# Side-chain replacements in a minibinder against a phage portal protein

The binder covered a largely helical surface of a phage portal protein, where a leucine-rich hydrophobic patch was bordered by polar and charged side chains and by short strands. The target sequence may represent only one domain of the protein.

Target sequence: MSDIKNMSLNGFFKSNAKSLPDVKVVVSERFTNEDGTPIEWVLHPISTKKVEEITKRNTKTTIKNGKKESVVNEENLNAELLEAVVLYPSLNDADLQDSYGVSSANELLSVMLYPGETQVLTNALQEVMAGTKANDIDELKN

Starting design: SNSISLMNFLPILLAWAAGKLADSEDEEAKELVRQANDLARRFLNGEPVDEDQARSVFRRMLVFIN

Predicted starting complex, target first:
């Protein structure tokens, strides 16, 4: 309690704080590098500020029957979050979308991936959005 | 459908909204924060989450934020 006033802030400064790791995942062996090895997708954690920016961009407050309501464009909110988190491949790349005959990140994933592959990507998204595991008692004991 | 659902992002959306309302004195906002934190915890732990409830909590929180 009284010792908190003397605790250093050094670990919190941006130059000293470590970024959360990207998550790399092979979503499917169908996607290969030129040497024939499976491509790893790269998922990038996004900041709370980025979440706020994307959410506000896709939310409108309206009045319906005299009551204030918030209307969310859920399809575009989902697409923007996917585009922000999936660093590689770029889901908003026009040439990639054109190769599948689509015009959005949501459409791209739905036509590009089979259900099992979608589940692999979904699991990786959950990992990157959680950041690090909650403090694991077993890891702390080690 | 074979698409990535918005439900996968609801934990971070609920956490962000809870942070925006953390200092609210409004009793409904306080209850929504408690519900949001519980829903996010359940989702991240692989526990059952009612999607309609989670969307409703999020939308109701947005009314207080905006």
């Amino acid at each position: 309690m009284s010792d908190i006033k003397n605790m250093s802030l050094n670990g919190f400064f941006k130059s000293n704080a470590k970024s959360l790791p990207d998550v790399k995942v092979v979503v499917s062996e169908r996607f290969t590098n030129e040497d024939g090895t499976p491509i790893e997708w790269v998922l990038h954690p996004i900041s709370t500020k980025k979440v706020e920016e994307i959410t506000k961009r896709n939310t409108k407050t309206t009045i319906k029957n005299g009551k204030k309501e918030s209307v969310v464009n859920e399809e575009n909110l989902n697409a923007e979050l996917l585009e922000a988190v999936v660093l590689y491949p770029s889901l908003n790349d026009a040439d990639l979308q054109d190769s599948y005959g689509v015009s959005s990140a949501n459409e791209l994933l739905s036509v590009m991936l089979y259900p099992g592959e979608t589940q692999v990507l979904t699991n990786a998204l959950q990992e990157v959005m959680a950041g690090t595991k909650a403090n694991d008692i077993d890891e702390l004991k080690n | 459908s074979n698409s990535i659902s918005l439900m996968n992002f609801l934990p971070i959306l609920l956490a962000w909204a809870a942070g925006k309302l953390a200092d609210s004195e409004d009793e409904e906002a306080k209850e929504l924060v408690r519900q949001a934190n519980d829903l996010a915890r359940r989702f991240l732990n692989g526990e059952p989450v009612d999607e309609d409830q989670a969307r409703s909590v999020f939308r109701r929180m947005l009314v207080f934020i905006n």

The binder had 66 residues and three helices. Its N-terminal loop and first helix lay across the target's helices, while its third helix and C-terminus reached toward the strands. Every structure and binding outcome described here came from computation, and none from measurement.

Each trial was made on the running best and compared with it. Replacements always refer to binder residues.

## Trial 1. Asn2Arg and Ile4Arg

Together, Asn2Arg and Ile4Arg in the N-terminal loop were predicted to be deleterious. Binder Asn2 had hydrogen-bonded to target Thr118 and the Leu113 backbone. Binder Ile4 had lain among target Leu82, Thr118, Leu121, Thr122 and Leu125, with its backbone bonded to Asn78. Neither arginine held a stable contact. Charge probably suited this largely hydrophobic site poorly, although the two effects were not separated.

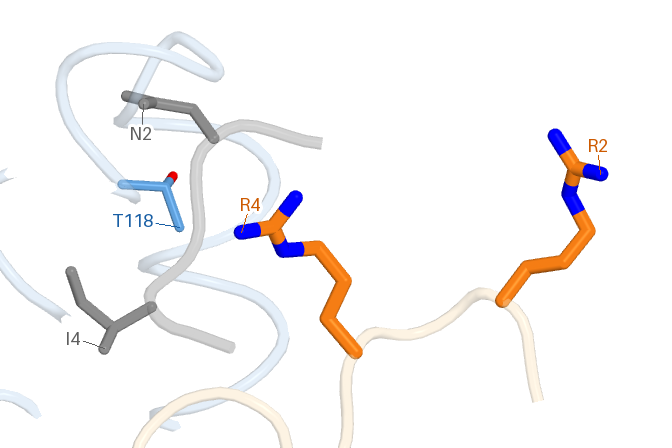
Ile4Arg and Asn2Arg near target Thr118, with the old binder laid onto the new pose, old side chains in gray, new ones in orange and the target residue in blue. Each close-up shows one of several predicted models, with close polar atoms joined by dashes; the description keeps to bonds found in a majority of the models.

## Trial 2. Ile12Phe and Phe58Leu

Predicted affinity was essentially unchanged by Ile12Phe in helix 1 combined with Phe58Leu in helix 3. The ring at position 12 retained target Met129 and reached Ala130, whereas Leu58 gave up a marginal contact with target Thr55. Binder Asn2 also lost its hydrogen bonds. Gains and losses may have cancelled, and the starting design remained the running best.

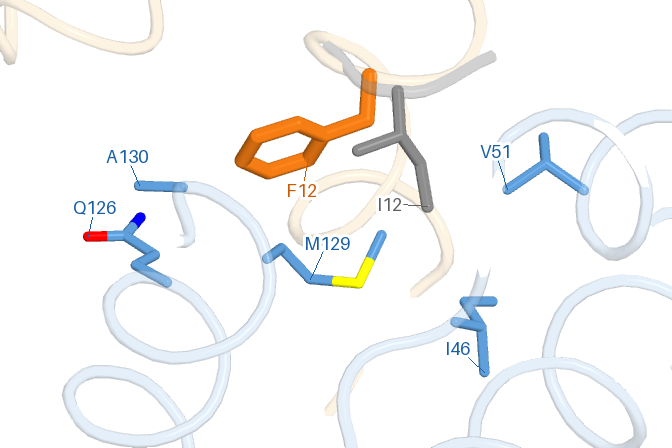
Ile12Phe with target Ile46, Val51, Gln126, Met129 and Ala130.

## Trial 3. Phe58Val

With Phe58Val alone, predicted affinity fell sharply. The phenylalanine had only grazed target Thr55, and binder Leu62 took up that contact, so the interface changes did not explain the size of the loss. Valine, being small, β-branched and a poorer helix former than leucine or phenylalanine, may have weakened the binder's own fold.

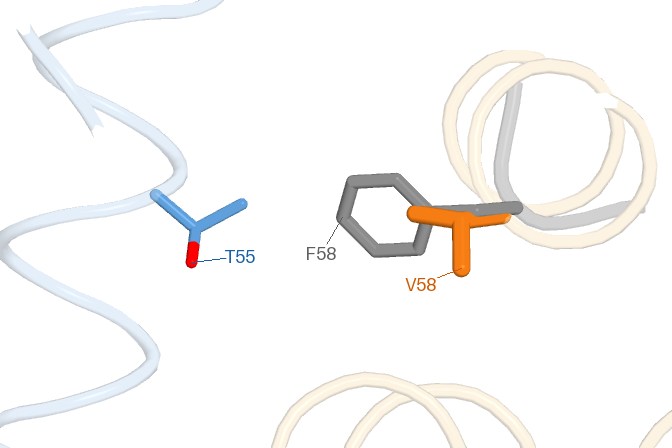
Phe58Val beside target Thr55.

## Trial 4. Ile4Phe and Ile12Tyr

The pair Ile4Phe and Ile12Tyr was predicted to boost binding, and both were carried forward. Binder Phe4 kept the backbone hydrogen bond to target Asn78 and reached Leu109 and Leu113, while leaving Thr122 and Leu125. Binder Tyr12 rested on target Met129, as isoleucine had. Fuller packing of the hydrophobic patch may have outweighed the hydrogen bonds lost by binder Asn2 and Asn8, but neither replacement could be credited alone.

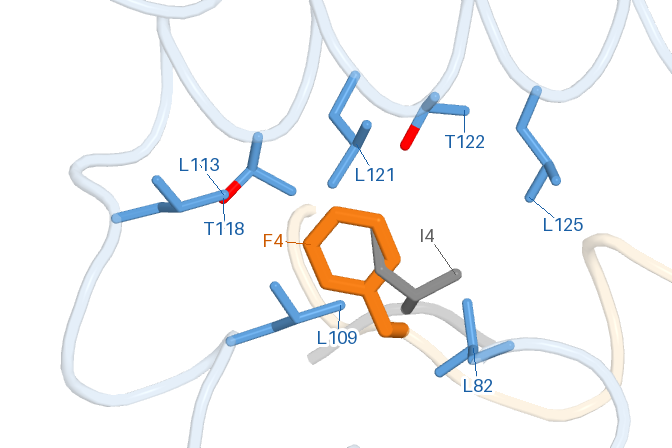
Ile4Phe among target Leu82, Leu109, Leu113, Thr118, Leu121, Thr122 and Leu125.

## Trial 5. Phe9Ile

Phe9Ile, in helix 1, was predicted to be strongly deleterious. The phenylalanine had spanned target Asn78, Leu81, Leu82 and Met129. The variant could not be placed reliably on the target, so its contacts were unknown. Hydrophobicity alone appeared insufficient here, perhaps because a shorter, branched side chain could not cover the same surface as the ring.

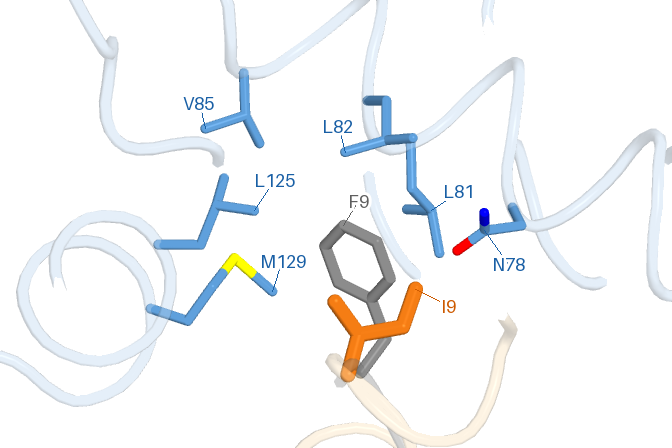
Phe9Ile with target Asn78, Leu81, Leu82, Val85, Leu125 and Met129.

## Trial 6. Phe9Leu and Asn66Tyr

Predicted affinity was lower with Phe9Leu and the C-terminal replacement Asn66Tyr. Of the phenylalanine's partners, binder Leu9 kept only target Leu81. Binder Tyr66 exchanged a backbone hydrogen bond to target Lys68 for packing against Glu52, Thr55, Lys56 and Thr59, plus hydrogen bonds to the Glu52 and Lys56 backbones. These new contacts plausibly failed to repay the packing lost at position 9, although the tyrosine was never tested alone.

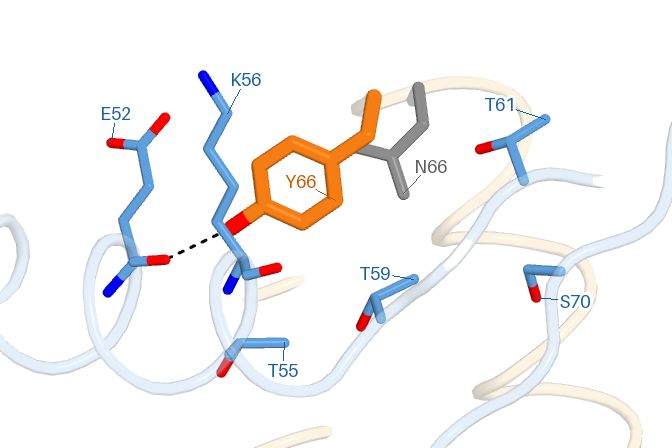
Asn66Tyr with target Glu52, Thr55, Lys56, Thr59, Thr61 and Ser70.

## Trial 7. Ala40Pro

In helix 2, Ala40Pro was predicted to diminish binding. The alanine had no persistent partner on the target, and the proline merely brushed target Leu140. Elsewhere, binder Arg55 stopped packing against target Glu74. Proline lacks the amide hydrogen that a helix needs, so the cost probably arose from a disturbed scaffold.

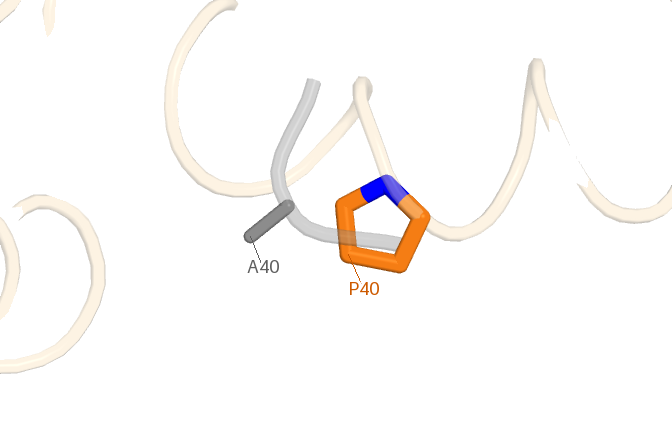
Ala40Pro with the old binder laid onto the new pose and no target residue near enough to be drawn.

## Trial 8. Ser3Pro

Predicted affinity rose with Ser3Pro, which joined the running best. The serine had made no lasting contact, whereas the proline lay against target Thr118. Neighbouring binder Phe4 regained target Thr122 and lost Leu82. In this loop, proline's restricted backbone may have helped hold the N-terminus in its bound shape while its ring added nonpolar contact.

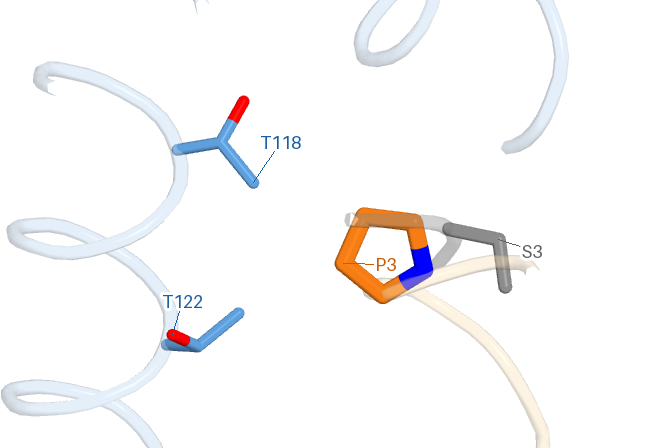
Ser3Pro beside target Thr118 and Thr122.

## Trial 9. Asn45Lys

Asn45Lys, in helix 2, was predicted to be neutral and was not retained. Neither side chain engaged the target consistently, and the rest of the interface was unaltered. The added positive charge apparently found no partner.

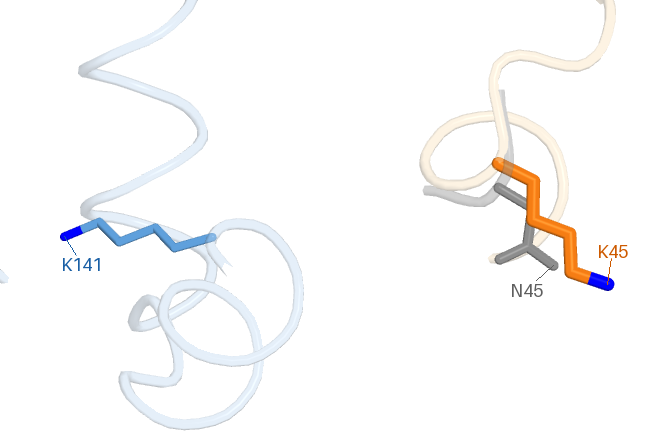
Asn45Lys with target Lys141.

## Trial 10. Leu6Met and Tyr12Asn

Combining Leu6Met and Tyr12Asn in helix 1 left predicted affinity far lower. Binder Leu6 had packed against target Glu74, Leu77 and Asn78, and its backbone had hydrogen-bonded to Asn78. Methionine lost both interactions with that asparagine. Binder Tyr12 had by now covered target Met129 and Ala130, but its smaller, polar replacement reached only Met129. Either change, or both, could have been responsible.

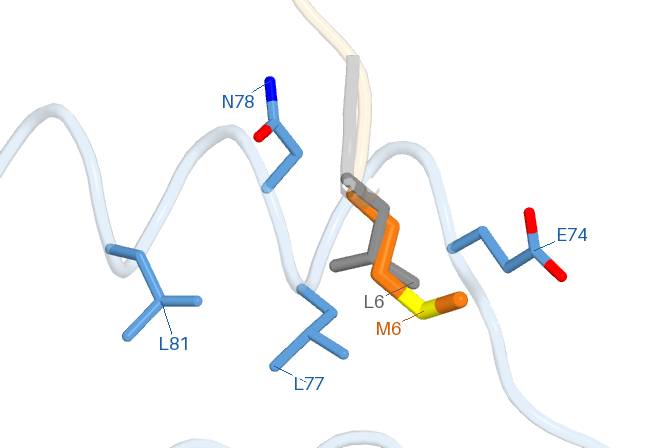
Leu6Met with target Glu74, Leu77, Asn78 and Leu81.

## Trial 11. Leu6Pro

Leu6Pro was predicted to diminish binding greatly. The proline still touched target Glu74 and Asn78, but no longer reached Leu77 or formed the backbone hydrogen bond to Asn78. Its ring is compact and its backbone nitrogen cannot donate a hydrogen bond, which offered a likely explanation for both losses.

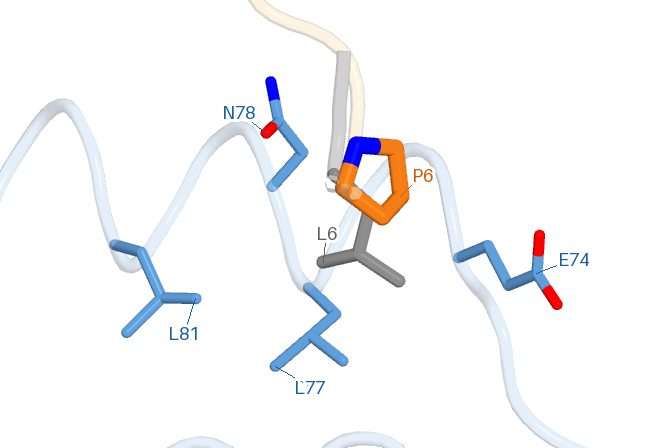
Leu6Pro with target Glu74, Leu77, Asn78 and Leu81.

## Trial 12. Leu6Trp

Predicted affinity fell with Leu6Trp. The tryptophan preserved the backbone bond to target Asn78 and added a hydrogen bond to Glu74, yet lost Leu77. The bulky indole probably fitted less closely than leucine. Every alternative tried here gave up packing against either target Leu77 or Asn78, suggesting that leucine's shape suited the space between them.

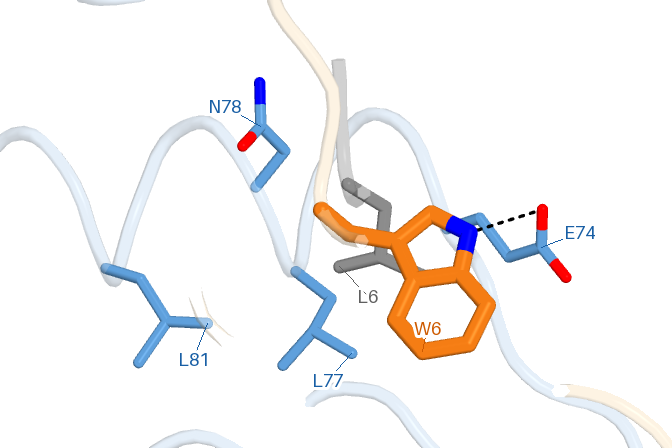
Leu6Trp with target Glu74, Leu77, Asn78 and Leu81.

## Trial 13. Tyr12Glu and Leu44Met

Tyr12Glu with Leu44Met was predicted to be highly deleterious. Binder Glu12 stayed on target Met129 and replaced packing against Ala130 with a hydrogen bond to its backbone. Position 44, in helix 2, had no regular target contact before or after. Stripping water from a carboxylate beside nonpolar residues may have been costly, although an effect of the methionine on the binder's fold could not be excluded.

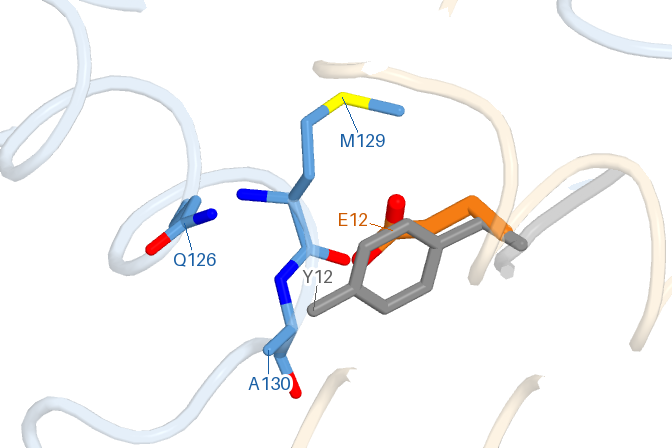
Tyr12Glu with target Gln126, Met129 and Ala130.

## Trial 14. Asn45Arg

Asn45Arg left predicted affinity about the same, and the running best kept its asparagine. Like lysine before it, arginine formed no stable contact with the target, supporting the view that this position contributed little to the interface.

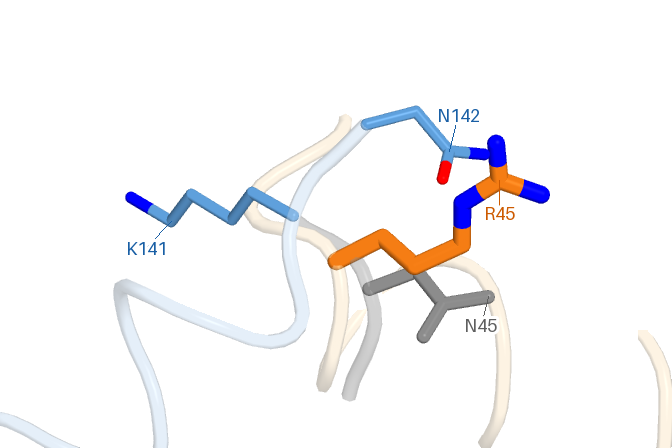
Asn45Arg with target Lys141 and Asn142.

## Trial 15. Phe4Val

Phe4Val was predicted to be deleterious. The backbone bond to target Asn78 survived, but valine packed only against Leu82, where the ring had reached Leu109, Leu113, Thr118, Leu121 and Thr122. Binder Asn2 and Pro3 found new contacts, while binder Leu6 lost its backbone hydrogen bond. This single replacement suggested that the patch needed a large hydrophobic side chain to fill it.

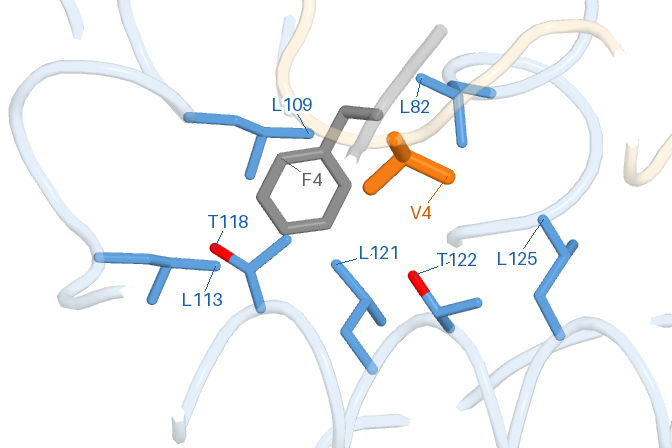
Phe4Val among target Leu82, Leu109, Leu113, Thr118, Leu121, Thr122 and Leu125.

## Trial 16. Arg55Thr

Predicted affinity was lower after Arg55Thr in helix 3. The arginine had both packed against target Glu74 and formed a salt bridge with it. Threonine, short and uncharged, scarcely reached that glutamate, and a new contact between binder Asn66 and target Thr61 apparently did not compensate.

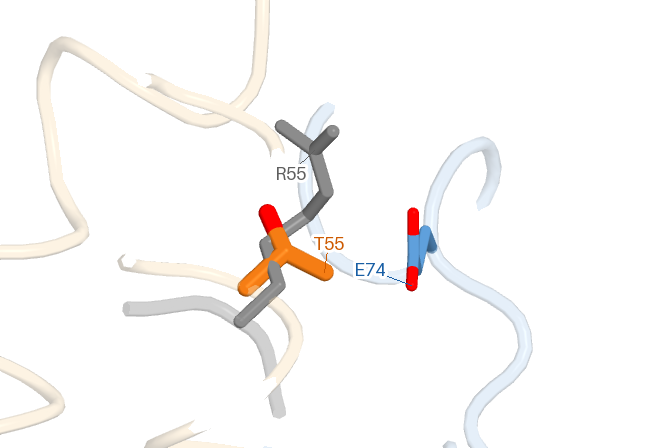
Arg55Thr beside target Glu74.

## Trial 17. Phe9Asp

With Phe9Asp, predicted affinity fell steeply. The ring had rested on target Leu81, Leu82 and Met129, and no dependable bound arrangement emerged for the variant. A short, charged side chain would be expected to leave this hydrophobic surface uncovered and to resist burial against it.

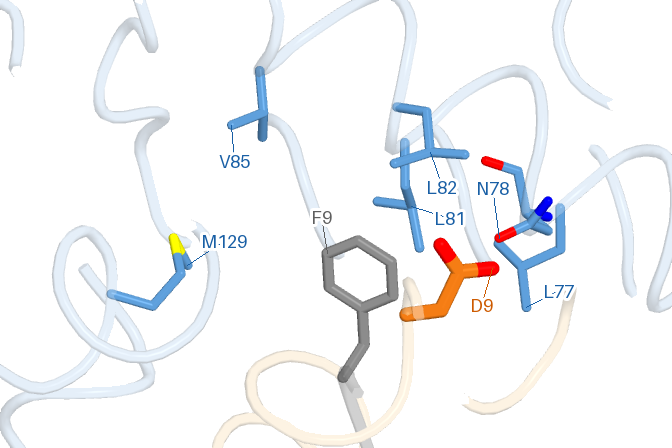
Phe9Asp with target Leu77, Asn78, Leu81, Leu82, Val85 and Met129.

## Trial 18. Leu10Met

Leu10Met, in helix 1, was predicted to be beneficial and was carried forward. Neither residue made a sustained contact with the target, and no contacts changed elsewhere, so the interface did not explain the gain. The more flexible methionine may have eased packing within the binder.

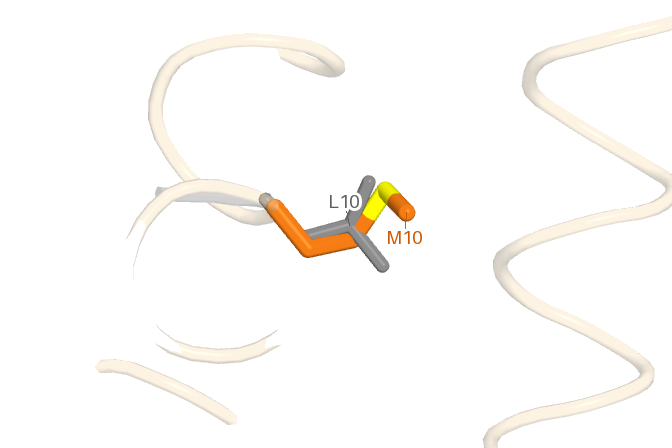
Leu10Met, with no target residue near enough to be drawn.

## Trial 19. Arg55Gly

Arg55Gly was predicted to diminish binding severely. Both the salt bridge and the packing with target Glu74 disappeared, although binder Phe9 gained target Val85 and binder Tyr12 gained target Ile46 and Val51. The penalty exceeded that of threonine, possibly because glycine removed the side chain entirely and also loosened helix 3.

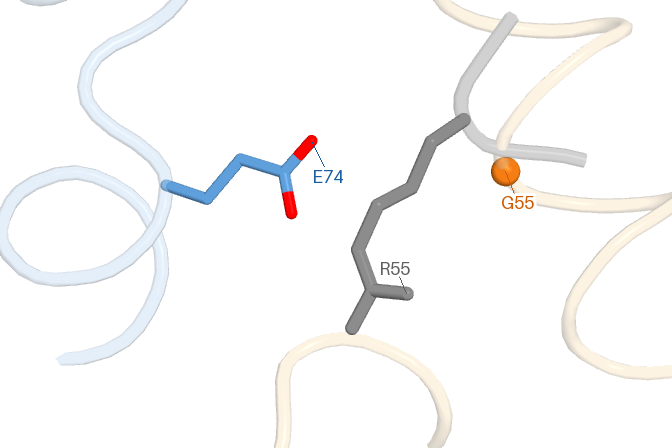
Arg55Gly beside target Glu74.

## The final design and the target's preferences

The overall best design came from trial 18 and carried Ser3Pro, Ile4Phe, Leu10Met and Ile12Tyr. Its predicted affinity was far higher than that of the starting design, and its interface was modelled with confidence.

Final design: SNPFSLMNFMPYLLAWAAGKLADSEDEEAKELVRQANDLARRFLNGEPVDEDQARSVFRRMLVFIN

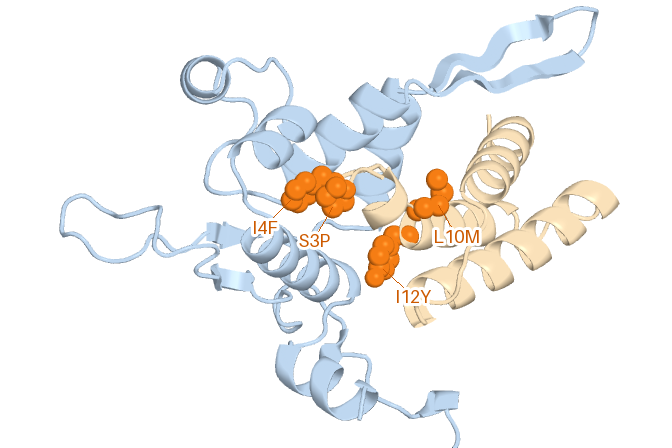
The final complex, with the target in pale blue, the binder in pale orange and the side chains that differ from the start as orange spheres.

The predictions favoured closely fitted hydrophobic residues in the binder's N-terminal loop and first helix. Phenylalanine at position 4 filled the patch around target Leu109, Leu113 and Leu121, preceded by a proline on target Thr118. Leucine at position 6 fitted against target Glu74, Leu77 and Asn78, and the backbones of positions 4 and 6 both bonded to that asparagine. Position 9 did best with phenylalanine over target Leu81, Leu82 and Met129. An aromatic residue seemed to suit position 12, beside target Met129 and Ala130, although it was only varied in pairs.

At the polar edge, the predictions favoured arginine at position 55, opposite target Glu74. Binder Leu13, Trp16, Lys20 and Val63 also contacted the target but were never varied. Away from the interface, methionine was preferred to leucine at position 10, and position 45 tolerated lysine or arginine.

The predictions argued against small or charged residues on the hydrophobic patch, reshaping Leu6 or Phe9, and removing the salt bridge at position 55. They also disfavoured valine at position 58 and proline or glycine at the helical positions tried. Added hydrogen bonds did not raise predicted affinity in variants that gave up hydrophobic packing.